The surface this binder covers is a shallow, mixed patch of the target: helix residues and loops close together, with aromatic rings, histidines and small polar groups all within reach. The target is a methyltransferase from a viral metagenome, and the sequence shown may be only one domain of it.

Target sequence: MKMEGQYTFNNWYIPQRMMDGINRYLDYGVIPGGFLQAVICNDLMEAACRADIENRNNLPAFVAFFYHHTPSGCWGSQEKMLAWHERGGLTCN

The binder is a nanobody, a single antibody domain that makes its contacts mainly through three loops, CDR1, CDR2 and CDR3. Residues are numbered sequentially along each chain, not by an antibody scheme.

Starting binder: QVQLQESGGGLVQAGGSLRLSCAASGSIPNFFLMGWYRQAPGKLRELVAAITFTGVAKYADSVKGRFTISRDNAKNTVYLQMNSLKAEDTAVYYCNARASSRLRDYEYWGQGTQVTVSS

Modelled complex:
Amino acid sequence: MKMEGQYTFNNWYIPQRMMDGINRYLDYGVIPGGFLQAVICNDLMEAACRADIENRNNLPAFVAFFYHHTPSGCWGSQEKMLAWHERGGLTCN
Amino acid sequence: QVQLQESGGGLVQAGGSLRLSCAASGSIPNFFLMGWYRQAPGKLRELVAAITFTGVAKYADSVKGRFTISRDNAKNTVYLQMNSLKAEDTAVYYCNARASSRLRDYEYWGQGTQVTVSS
């Protein structure tokens, strides 16, 4: 199911309610809640266990979003997440 | 191979408006960031505005409230609406895009478009 302005990947989507946390992380480096941390840190088991039903059913969209549409340095491990946080995200100046 | 082509530059009177466009062509990757830089003669190239894939925008202090960045992901195009133009906005404006592919980041630049603001 797709809504206008919503990220989709095949038949999966990122629920729009999750986008504020994703955007704060990307733009300012604000560490999100446990589910998104698990996705960002590439921790499949933790992501699946922390996800509510809607997020679990759409986990591939979260993965595809970070893989395809975000800087390579902002995801993949806890070390990368913490470094992204310390730099303050995509903030320039 | 990606090429960025700017358009919409030109001569405009102070207080006027221009809209810049930058379209990507070639083997177009997924750009996580698109934006505009400018360089006036004798000065360093500076960021004007940038916008993420999801539409989050950042602006230089000198253009906040006057310029608006937007992007059309389906057309791989970024726009800069420049209102209330001043002489100090005179510069060559460069399109910039950054993409991630196979865990590597790539940066692309356009050739630039001249914006001249006359009194």
């Amino acid at each position: 199911m797709k809504m206008e302005g919503q990220y989709t990947f095949n038949n999966w989507y990122i629920p729009q309610r999750m986008m504020d946390g994703i955007n704060r992380y990307l733009d300012y480096g604000v560490i999100p809640g446990g589910f998104l941390q698990a996705v960002i840190c590439n921790d499949l088991m933790e992501a699946a266990c922390r996800a509510d039903i809607e997020n679990r059913n759409n986990l591939p969209a979260f993965v595809a979003f970070f893989y395809h549409h975000t800087p390579s340095g902002c995801w993949g491990s806890q070390e990368k997440m913490l470094a992204w946080h310390e730099r303050g995200g995509l903030t320039c100046n | 191979q990606v090429q960025l082509q700017e358009s919409g530059g030109g001569l405009v009177q102070a207080g006027g408006s221009l809209r810049l466009s930058c379209a990507a062509s070639g083997s177009i990757p997924n750009f996580f960031l698109m934006g505009w830089y400018r360089q006036a003669p004798g000065k360093l190239r500076e960021l004007v505005a940038a916008i993420t894939f999801t539409g989050v925008a950042k602006y230089a202090d000198s253009v906040k409230g006057r310029f608006t960045i937007s992007r059309d992901n389906a057309k791989n195009t970024v726009y800069l609406q420049m209102n209330s133009l001043k002489a100090e906005d005179t510069a060559v404006y460069y399109c910039n895009a950054r993409a991630s592919s196979r865990l590597r980041d790539y940066e692309y630049w356009g050739q630039g478009t001249q914006v001249t603001v006359s009194s």

No measured affinity stands behind anything said here about binding; structures and outcomes alike are computed.

In the starting model, CDR1 places the binder's Asn30 on target His68 and His69, and its Phe32 on His69, Thr70 and Pro71. In CDR2, Phe53 leans on target Tyr7 and His69, Thr54 on Met19 and Phe65 with a hydrogen bond to Asn23, Val56 on Asn23, and Lys58 on Cys92. In CDR3, Leu103 rests against target Tyr67 and Trp75, while Asp105 hydrogen-bonds to Ser72, both to its backbone and to its side chain. Each variant below is one edit to the running best, so you can try to guess its outcome from the chemistry before reading on.

## Variant 1: Thr54Asn

Position 54 is in CDR2, facing the target helix that carries Asn23. The old Thr54 hydrogen-bonds to Asn23 and packs against Met19 and Phe65. Asn is also polar but a little larger, with an amide in place of the hydroxyl and methyl.

The prediction sees no real difference, so Thr54 stays. Asn54 keeps the hydrogen bond to Asn23 and packs on that residue, but loses Met19 and Phe65. The whole pose also shifts: the binder's Thr52 gains a hydrogen bond to target Asp27 and a contact with Leu90, while Phe53 leaves Tyr7 and His69. Gains and losses probably offset each other.

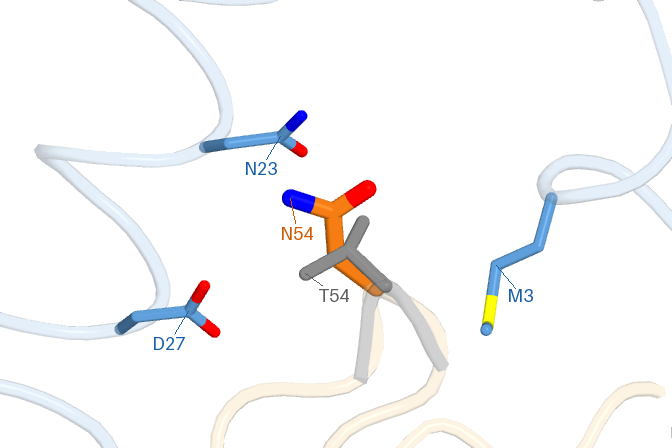
Close-up of Thr54Asn with the old binder laid onto the new pose: old side chain gray, new one orange, and target Met3, Asn23 and Asp27 blue. Throughout, dashed lines are the polar contacts of just the one model drawn; the discussion ignores those that don't recur across predictions.

## Variant 2: Asn30His

Position 30 is in CDR1, where the binder's Asn30 sits on target His68 and His69. The edit replaces a small amide with an aromatic ring that can still take part in polar contacts.

Here the variant comes out ahead in the prediction, and His30 joins the running best. His30 now packs on His69 alone, so the improvement isn't a matter of more contacts at this position. The pose shifts again: Thr52 picks up a hydrogen bond to target Asp27 and packs on Asp27 and Leu90, while Phe53 gives up Tyr7 and His69, and Thr54 gives up Met19. An aromatic ring is a plausible partner for the ring of His69, but how much of the gain comes from that and how much from the shift can't be separated.

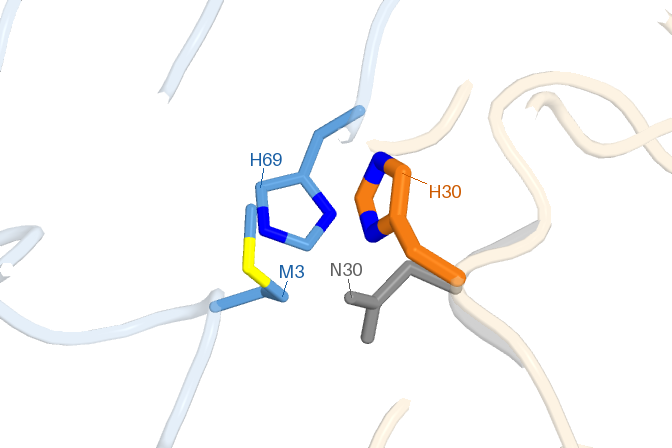
Close-up of Asn30His with the old binder laid onto the new pose, showing target Met3 and His69.

## Variant 3: Asp105Thr

Position 105 lies in CDR3, over the target's Pro71 and Ser72. In the running best, Asp105 packs on both and hydrogen-bonds to Ser72, through its backbone and its side chain. Thr is similar in size and still polar, but carries no charge.

The result is a large predicted loss, and Asp105 is kept. The model no longer places Thr105 with any confidence, so there are no new contacts to interpret. The likely reason is the missing negative charge, which a hydroxyl doesn't replace as a hydrogen-bonding partner for Ser72.

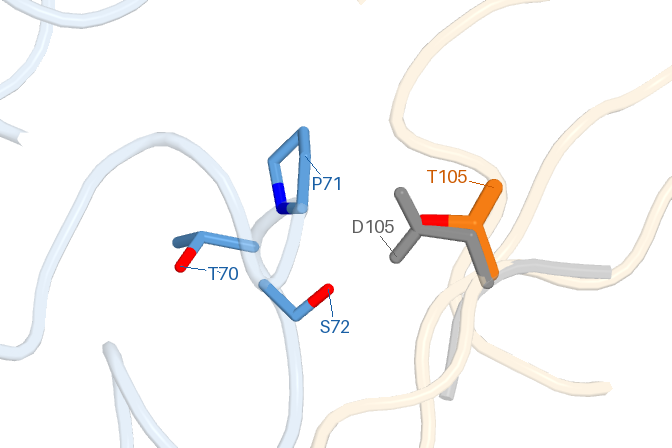
Close-up of Asp105Thr, showing target Thr70, Pro71 and Ser72.

## Variant 4: Ser100Met

Ser100, also in CDR3, sits against target Thr70 and its side chain hydrogen-bonds to that residue's backbone. Met is much longer, flexible and greasy.

The modelled interface deteriorates badly, and Ser100 remains. No reliable placement of Met100 comes out of the model. Met can't make the hydrogen bond that Ser makes, and its bulk probably doesn't suit a spot occupied by such a small side chain.

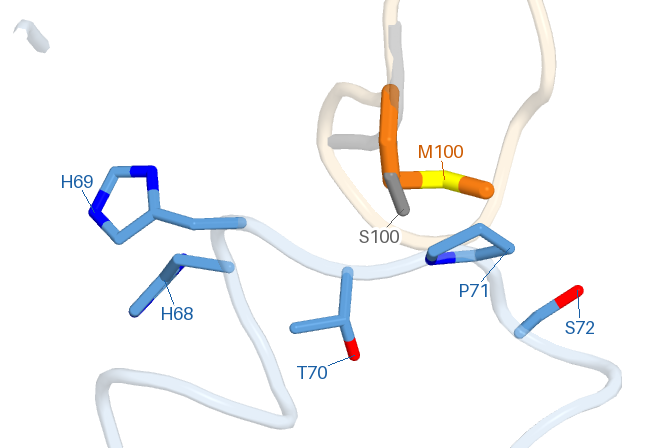
Close-up of Ser100Met, showing target His68, His69, Thr70, Pro71 and Ser72.

## Variant 5: Phe53Leu

Phe53 is in CDR2. Since the pose shift that came with His30, it packs on target Met3. Leu keeps the position hydrophobic but swaps a flat ring for a smaller, branched side chain.

This variant falls behind in the prediction, by a plain margin, and Phe53 stays. Leu53 still packs on Met3, and the binder's Lys58 even gains a hydrogen bond to the backbone of target Cys92. The contacts alone therefore don't explain the loss; the smaller surface that Leu offers to Met3 is one possible cause.

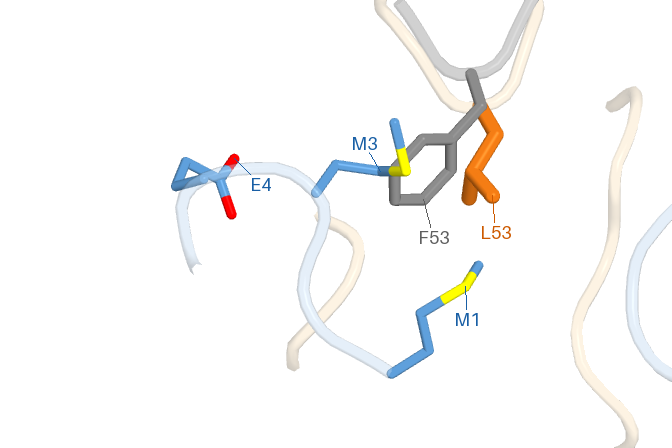
Close-up of Phe53Leu, showing target Met1, Met3 and Glu4.

## Variant 6: Ser100Ile

The edit returns to CDR3 position 100, where Ser100 still packs on target Thr70 and hydrogen-bonds to its backbone. Ile is hydrophobic like Met, but branched and more compact.

A large predicted loss follows, and Ser100 holds its place. As with Met, the model can't settle on a pose for Ile100. Two differently shaped hydrophobic side chains fail alike, which fits the idea that this spot calls for something small that can hydrogen-bond.

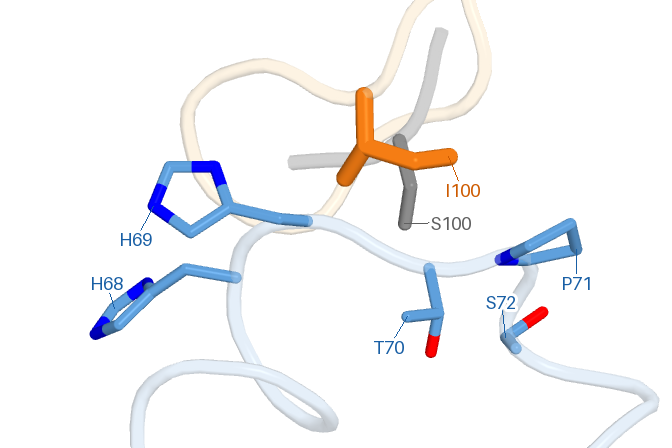
Close-up of Ser100Ile, showing target His68, His69, Thr70, Pro71 and Ser72.

## Variant 7: Thr54Ser

Back in CDR2, Thr54 in the running best packs on target Asn23 and hydrogen-bonds to Asp27. Ser keeps the hydroxyl and drops the methyl group.

The modelled interface improves, and Ser54 is carried forward alongside His30. Ser54 holds on to Asn23 and the hydrogen bond to Asp27, and adds a contact with Met3. The likely reading is that the hydroxyl does the useful work here, while a slimmer side chain fits more easily among its neighbors.

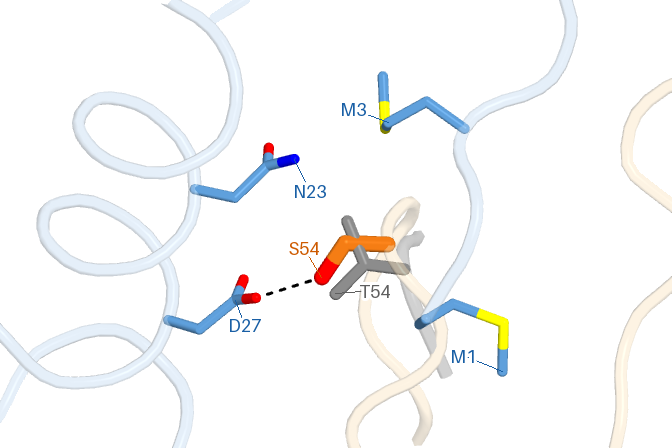
Close-up of Thr54Ser, showing target Met1, Met3, Asn23 and Asp27.

## Variant 8: His30Tyr

CDR1 position 30 now holds His, packed on target His69. Tyr is also aromatic, but larger, with a hydroxyl at its far end.

The two come out level in the prediction, so His30 stays. Tyr30 keeps His69 and reaches Met1 as well, yet the extra contact brings no predicted benefit. Either ring seems to serve at this position.

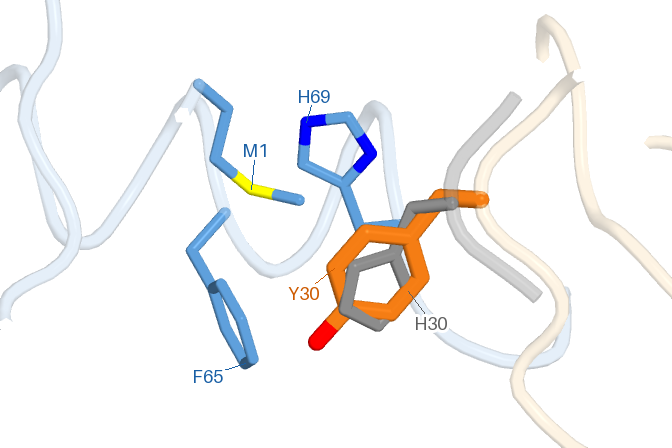
Close-up of His30Tyr, showing target Met1, Phe65 and His69.

## Variant 9: Arg104Ser

Arg104 is in CDR3, next to the important-looking Asp105, but it only grazes target Ser72. The edit removes a long, positively charged side chain and leaves a small polar one.

Nothing much changes in the prediction, and Arg104 is retained. Ser104 is just as marginal to Ser72, although neighboring Asp105 now packs on that residue. A side chain that hardly meets the target probably has little to lose when it is shortened.

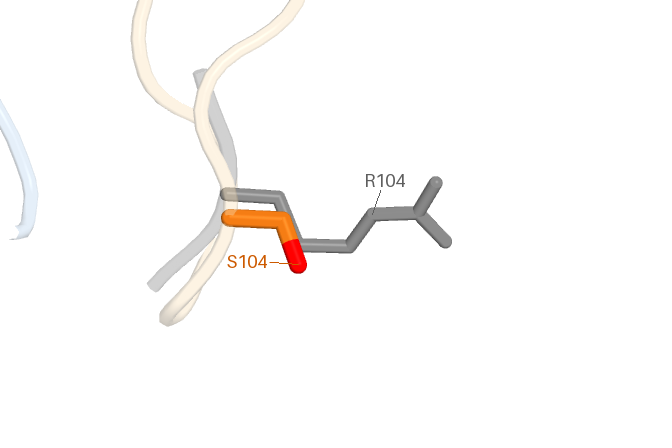
Close-up of Arg104Ser, with no target residue close enough to be drawn.

## Variant 10: Asp105Met

In the current running best, Asp105 packs on target Pro71 and its side chain hydrogen-bonds to the backbone of Ser72. Met replaces that charge with a longer hydrophobic chain.

The predicted loss is large, and Asp105 stays. The model gives Met105 no dependable position. Met offers neither the charge nor the hydrogen bonding of Asp, which is the likeliest explanation.

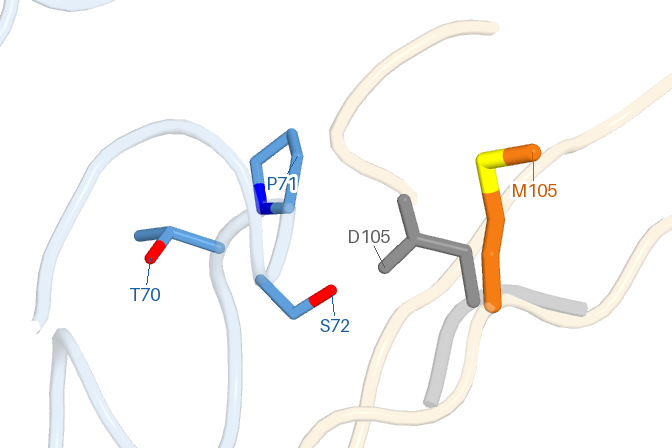
Close-up of Asp105Met, showing target Thr70, Pro71 and Ser72.

## Variant 11: Asp105Glu

This edit asks a finer question of the same contacts, Pro71 and the backbone of Ser72. Glu has the same negative charge as Asp, on a side chain one carbon longer.

It too ends up behind the running best, plainly though not drastically, and Asp105 is kept. Glu105 still packs on Pro71 but loses the hydrogen bond to Ser72, and the binder's Phe32 lets go of Thr70. Charge alone seems not to be enough; the extra length probably spoils the fit.

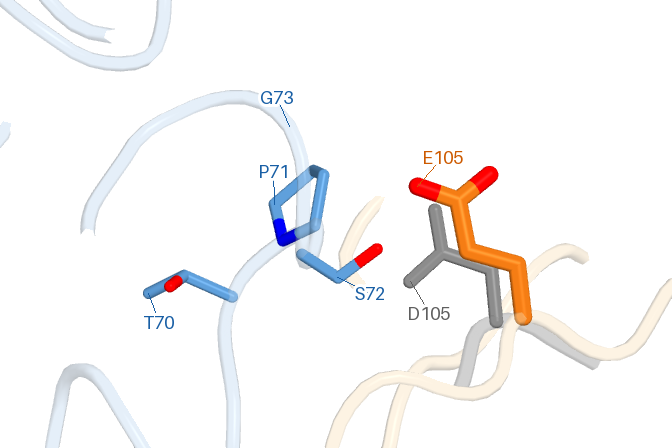
Close-up of Asp105Glu, showing target Thr70, Pro71, Ser72 and Gly73.

## Variant 12: Lys58Asp

Lys58 sits at the end of CDR2, near the target loop of Leu90, Thr91 and Cys92. It hydrogen-bonds to the backbone of Leu90 and packs on Thr91. Asp is shorter and reverses the charge.

The prediction registers a plain loss, so Lys58 remains. Asp58 only skims Thr91, and the hydrogen bond to Leu90 is gone. The shorter side chain probably can't reach what Lys reaches, though the reversed charge may also matter.

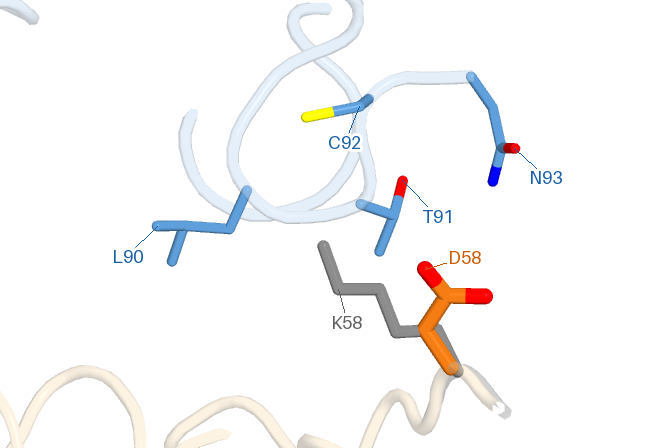
Close-up of Lys58Asp, showing target Leu90, Thr91, Cys92 and Asn93.

## Variant 13: Asp105Gly

Gly takes away the whole side chain that packs on target Pro71 and hydrogen-bonds to the backbone of Ser72.

The modelled interface deteriorates, again by a plain margin, and Asp105 stays. Gly105 has no steady contact with the target, and Phe32 loses Thr70. The binder's Arg102 does gain a backbone-to-backbone hydrogen bond with target Tyr67, but that evidently doesn't make up for it. The simplest inference is that the Asp side chain itself contributes.

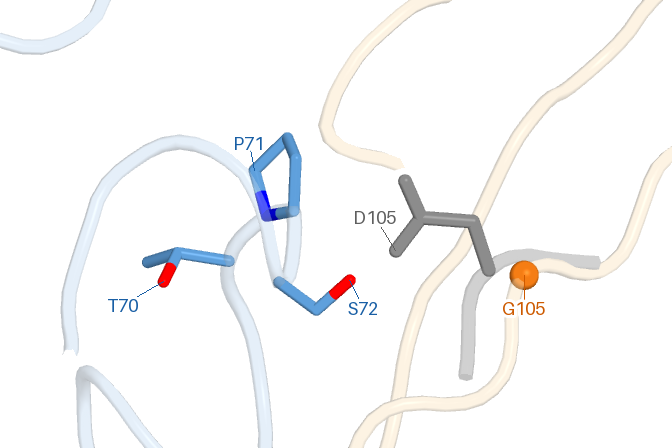
Close-up of Asp105Gly, showing target Thr70, Pro71 and Ser72.

## Variant 14: Asp105Thr

This is the same edit as in variant 3, now with Ser54 in the background. Asp105 packs on target Pro71 and hydrogen-bonds to the backbone of Ser72.

Once more the predicted loss is large, and Asp105 is retained. Thr105 has only a marginal contact with Ser72. Phe32 loses Thr70, and Arg102 gains the backbone hydrogen bond with Tyr67, just as with Gly. The missing charge remains the likely reason, but the contacts don't show why Thr fares worse than no side chain at all.

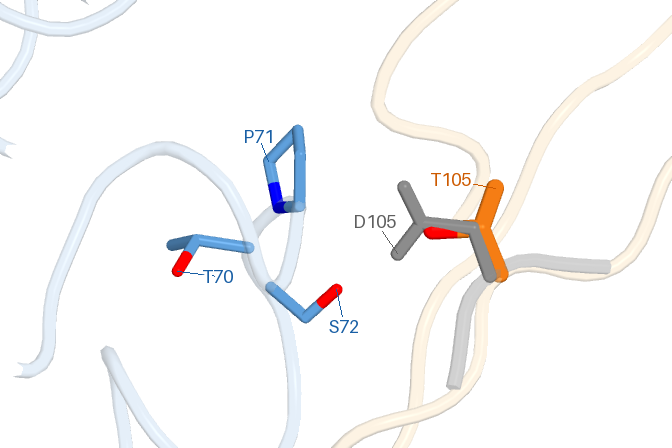
Close-up of Asp105Thr in the later background, showing target Thr70, Pro71 and Ser72.

## Variant 15: Thr52Lys

Thr52, in CDR2, hydrogen-bonds to target Asp27 and packs on Asp27 and Leu90. Lys is much longer and positively charged, which could look attractive beside an Asp.

Even so, the variant drops far behind in the prediction, and Thr52 stays. Lys52 still packs on both residues and hydrogen-bonds to their backbones. Around it, Leu33 gains Leu90, Ala50 gains Cys92, and Lys58 trades Thr91 for Cys92, while Val56 loses Asp27 and Thr91. The longer side chain may crowd its neighbors, but the contacts don't account for so large a loss.

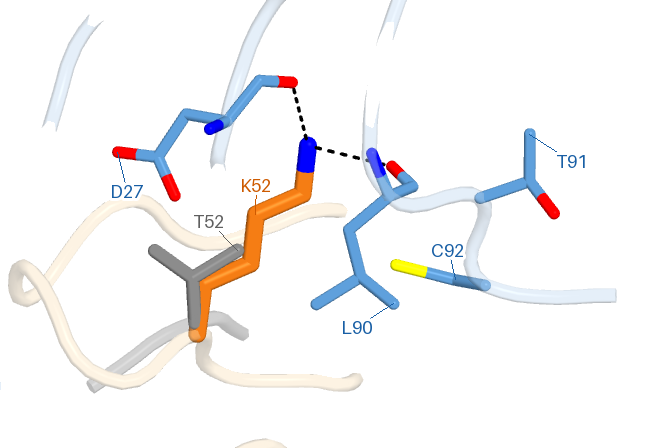
Close-up of Thr52Lys, showing target Asp27, Leu90, Thr91 and Cys92.

## Variant 16: Leu103Gly

Leu103, in CDR3, packs on the aromatic rings of target Tyr67 and Trp75. Gly gives up that hydrophobic contact entirely and makes the loop more flexible.

This is a predicted gain, and Gly103 enters the running best. The packing on Tyr67 and Trp75 disappears, but Gly103 forms a backbone-to-backbone hydrogen bond with Tyr67. Nearby, Ser100 now also packs on His69, and Asp105 on Ser72. Removing the bulky side chain may let the loop settle closer to the target.

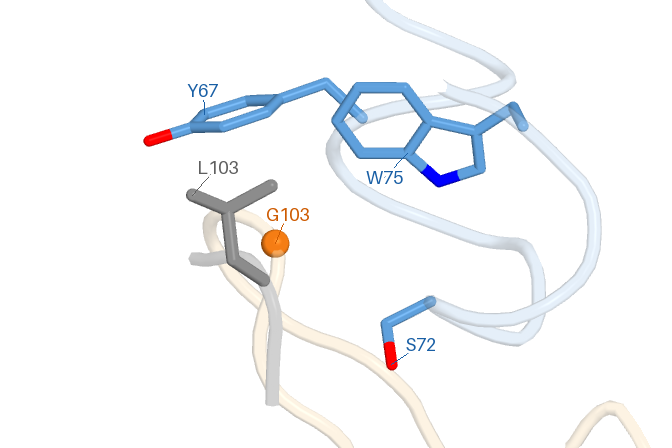
Close-up of Leu103Gly, showing target Tyr67, Ser72 and Trp75.

## The final design and what this target wants

The overall best is the last running best, which combines Asn30His + Thr54Ser + Leu103Gly. It is predicted to be far better than the start, though confidence in its modelled interface is only moderate.

Final binder: QVQLQESGGGLVQAGGSLRLSCAASGSIPHFFLMGWYRQAPGKLRELVAAITFSGVAKYADSVKGRFTISRDNAKNTVYLQMNSLKAEDTAVYYCNARASSRGRDYEYWGQGTQVTVSS

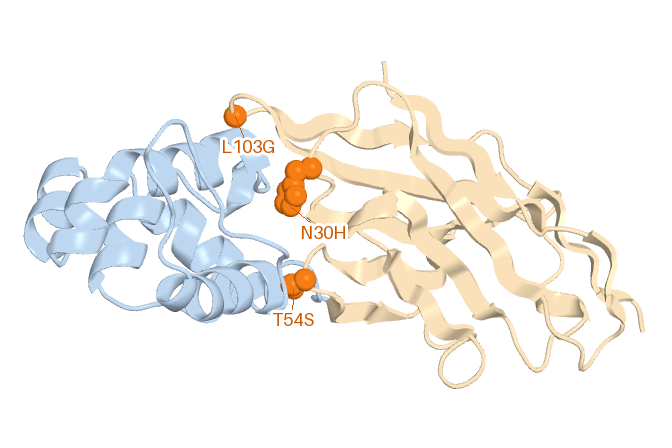
The whole final complex, with the target pale blue, the binder pale orange, and the side chains that differ from the start as orange spheres.

The predictions favor a binder that meets the target's Thr70 to Ser72 stretch with small or short polar groups. Position 105 wants Asp: Glu, Gly, Thr and Met all fall behind, so both the charge and the short length appear to matter. Position 100 wants a small side chain that can hydrogen-bond to the backbone of Thr70, and long or branched hydrophobic ones are best avoided.

Facing Asn23 and Asp27, position 54 favors a small hydroxyl. Ser beats Thr, while Asn merely matched Thr in an earlier background. Position 52 is better left as Thr than changed to Lys. At position 58, Lys suits the loop from Leu90 to Cys92 and Asp does not.

Position 30 favors an aromatic ring against His69, with His and Tyr level, although the pose shift clouds the reason. Position 53 prefers Phe to Leu near Met3. At position 103, Gly beats Leu, a reminder that filling space against aromatic residues isn't always an advantage when the backbone can bond instead. Position 104 hardly matters in the one edit tried.

Phe32, Val56 and Arg102 also touch the target in the final model, but no edit tests them, so their importance is inferred from contacts alone.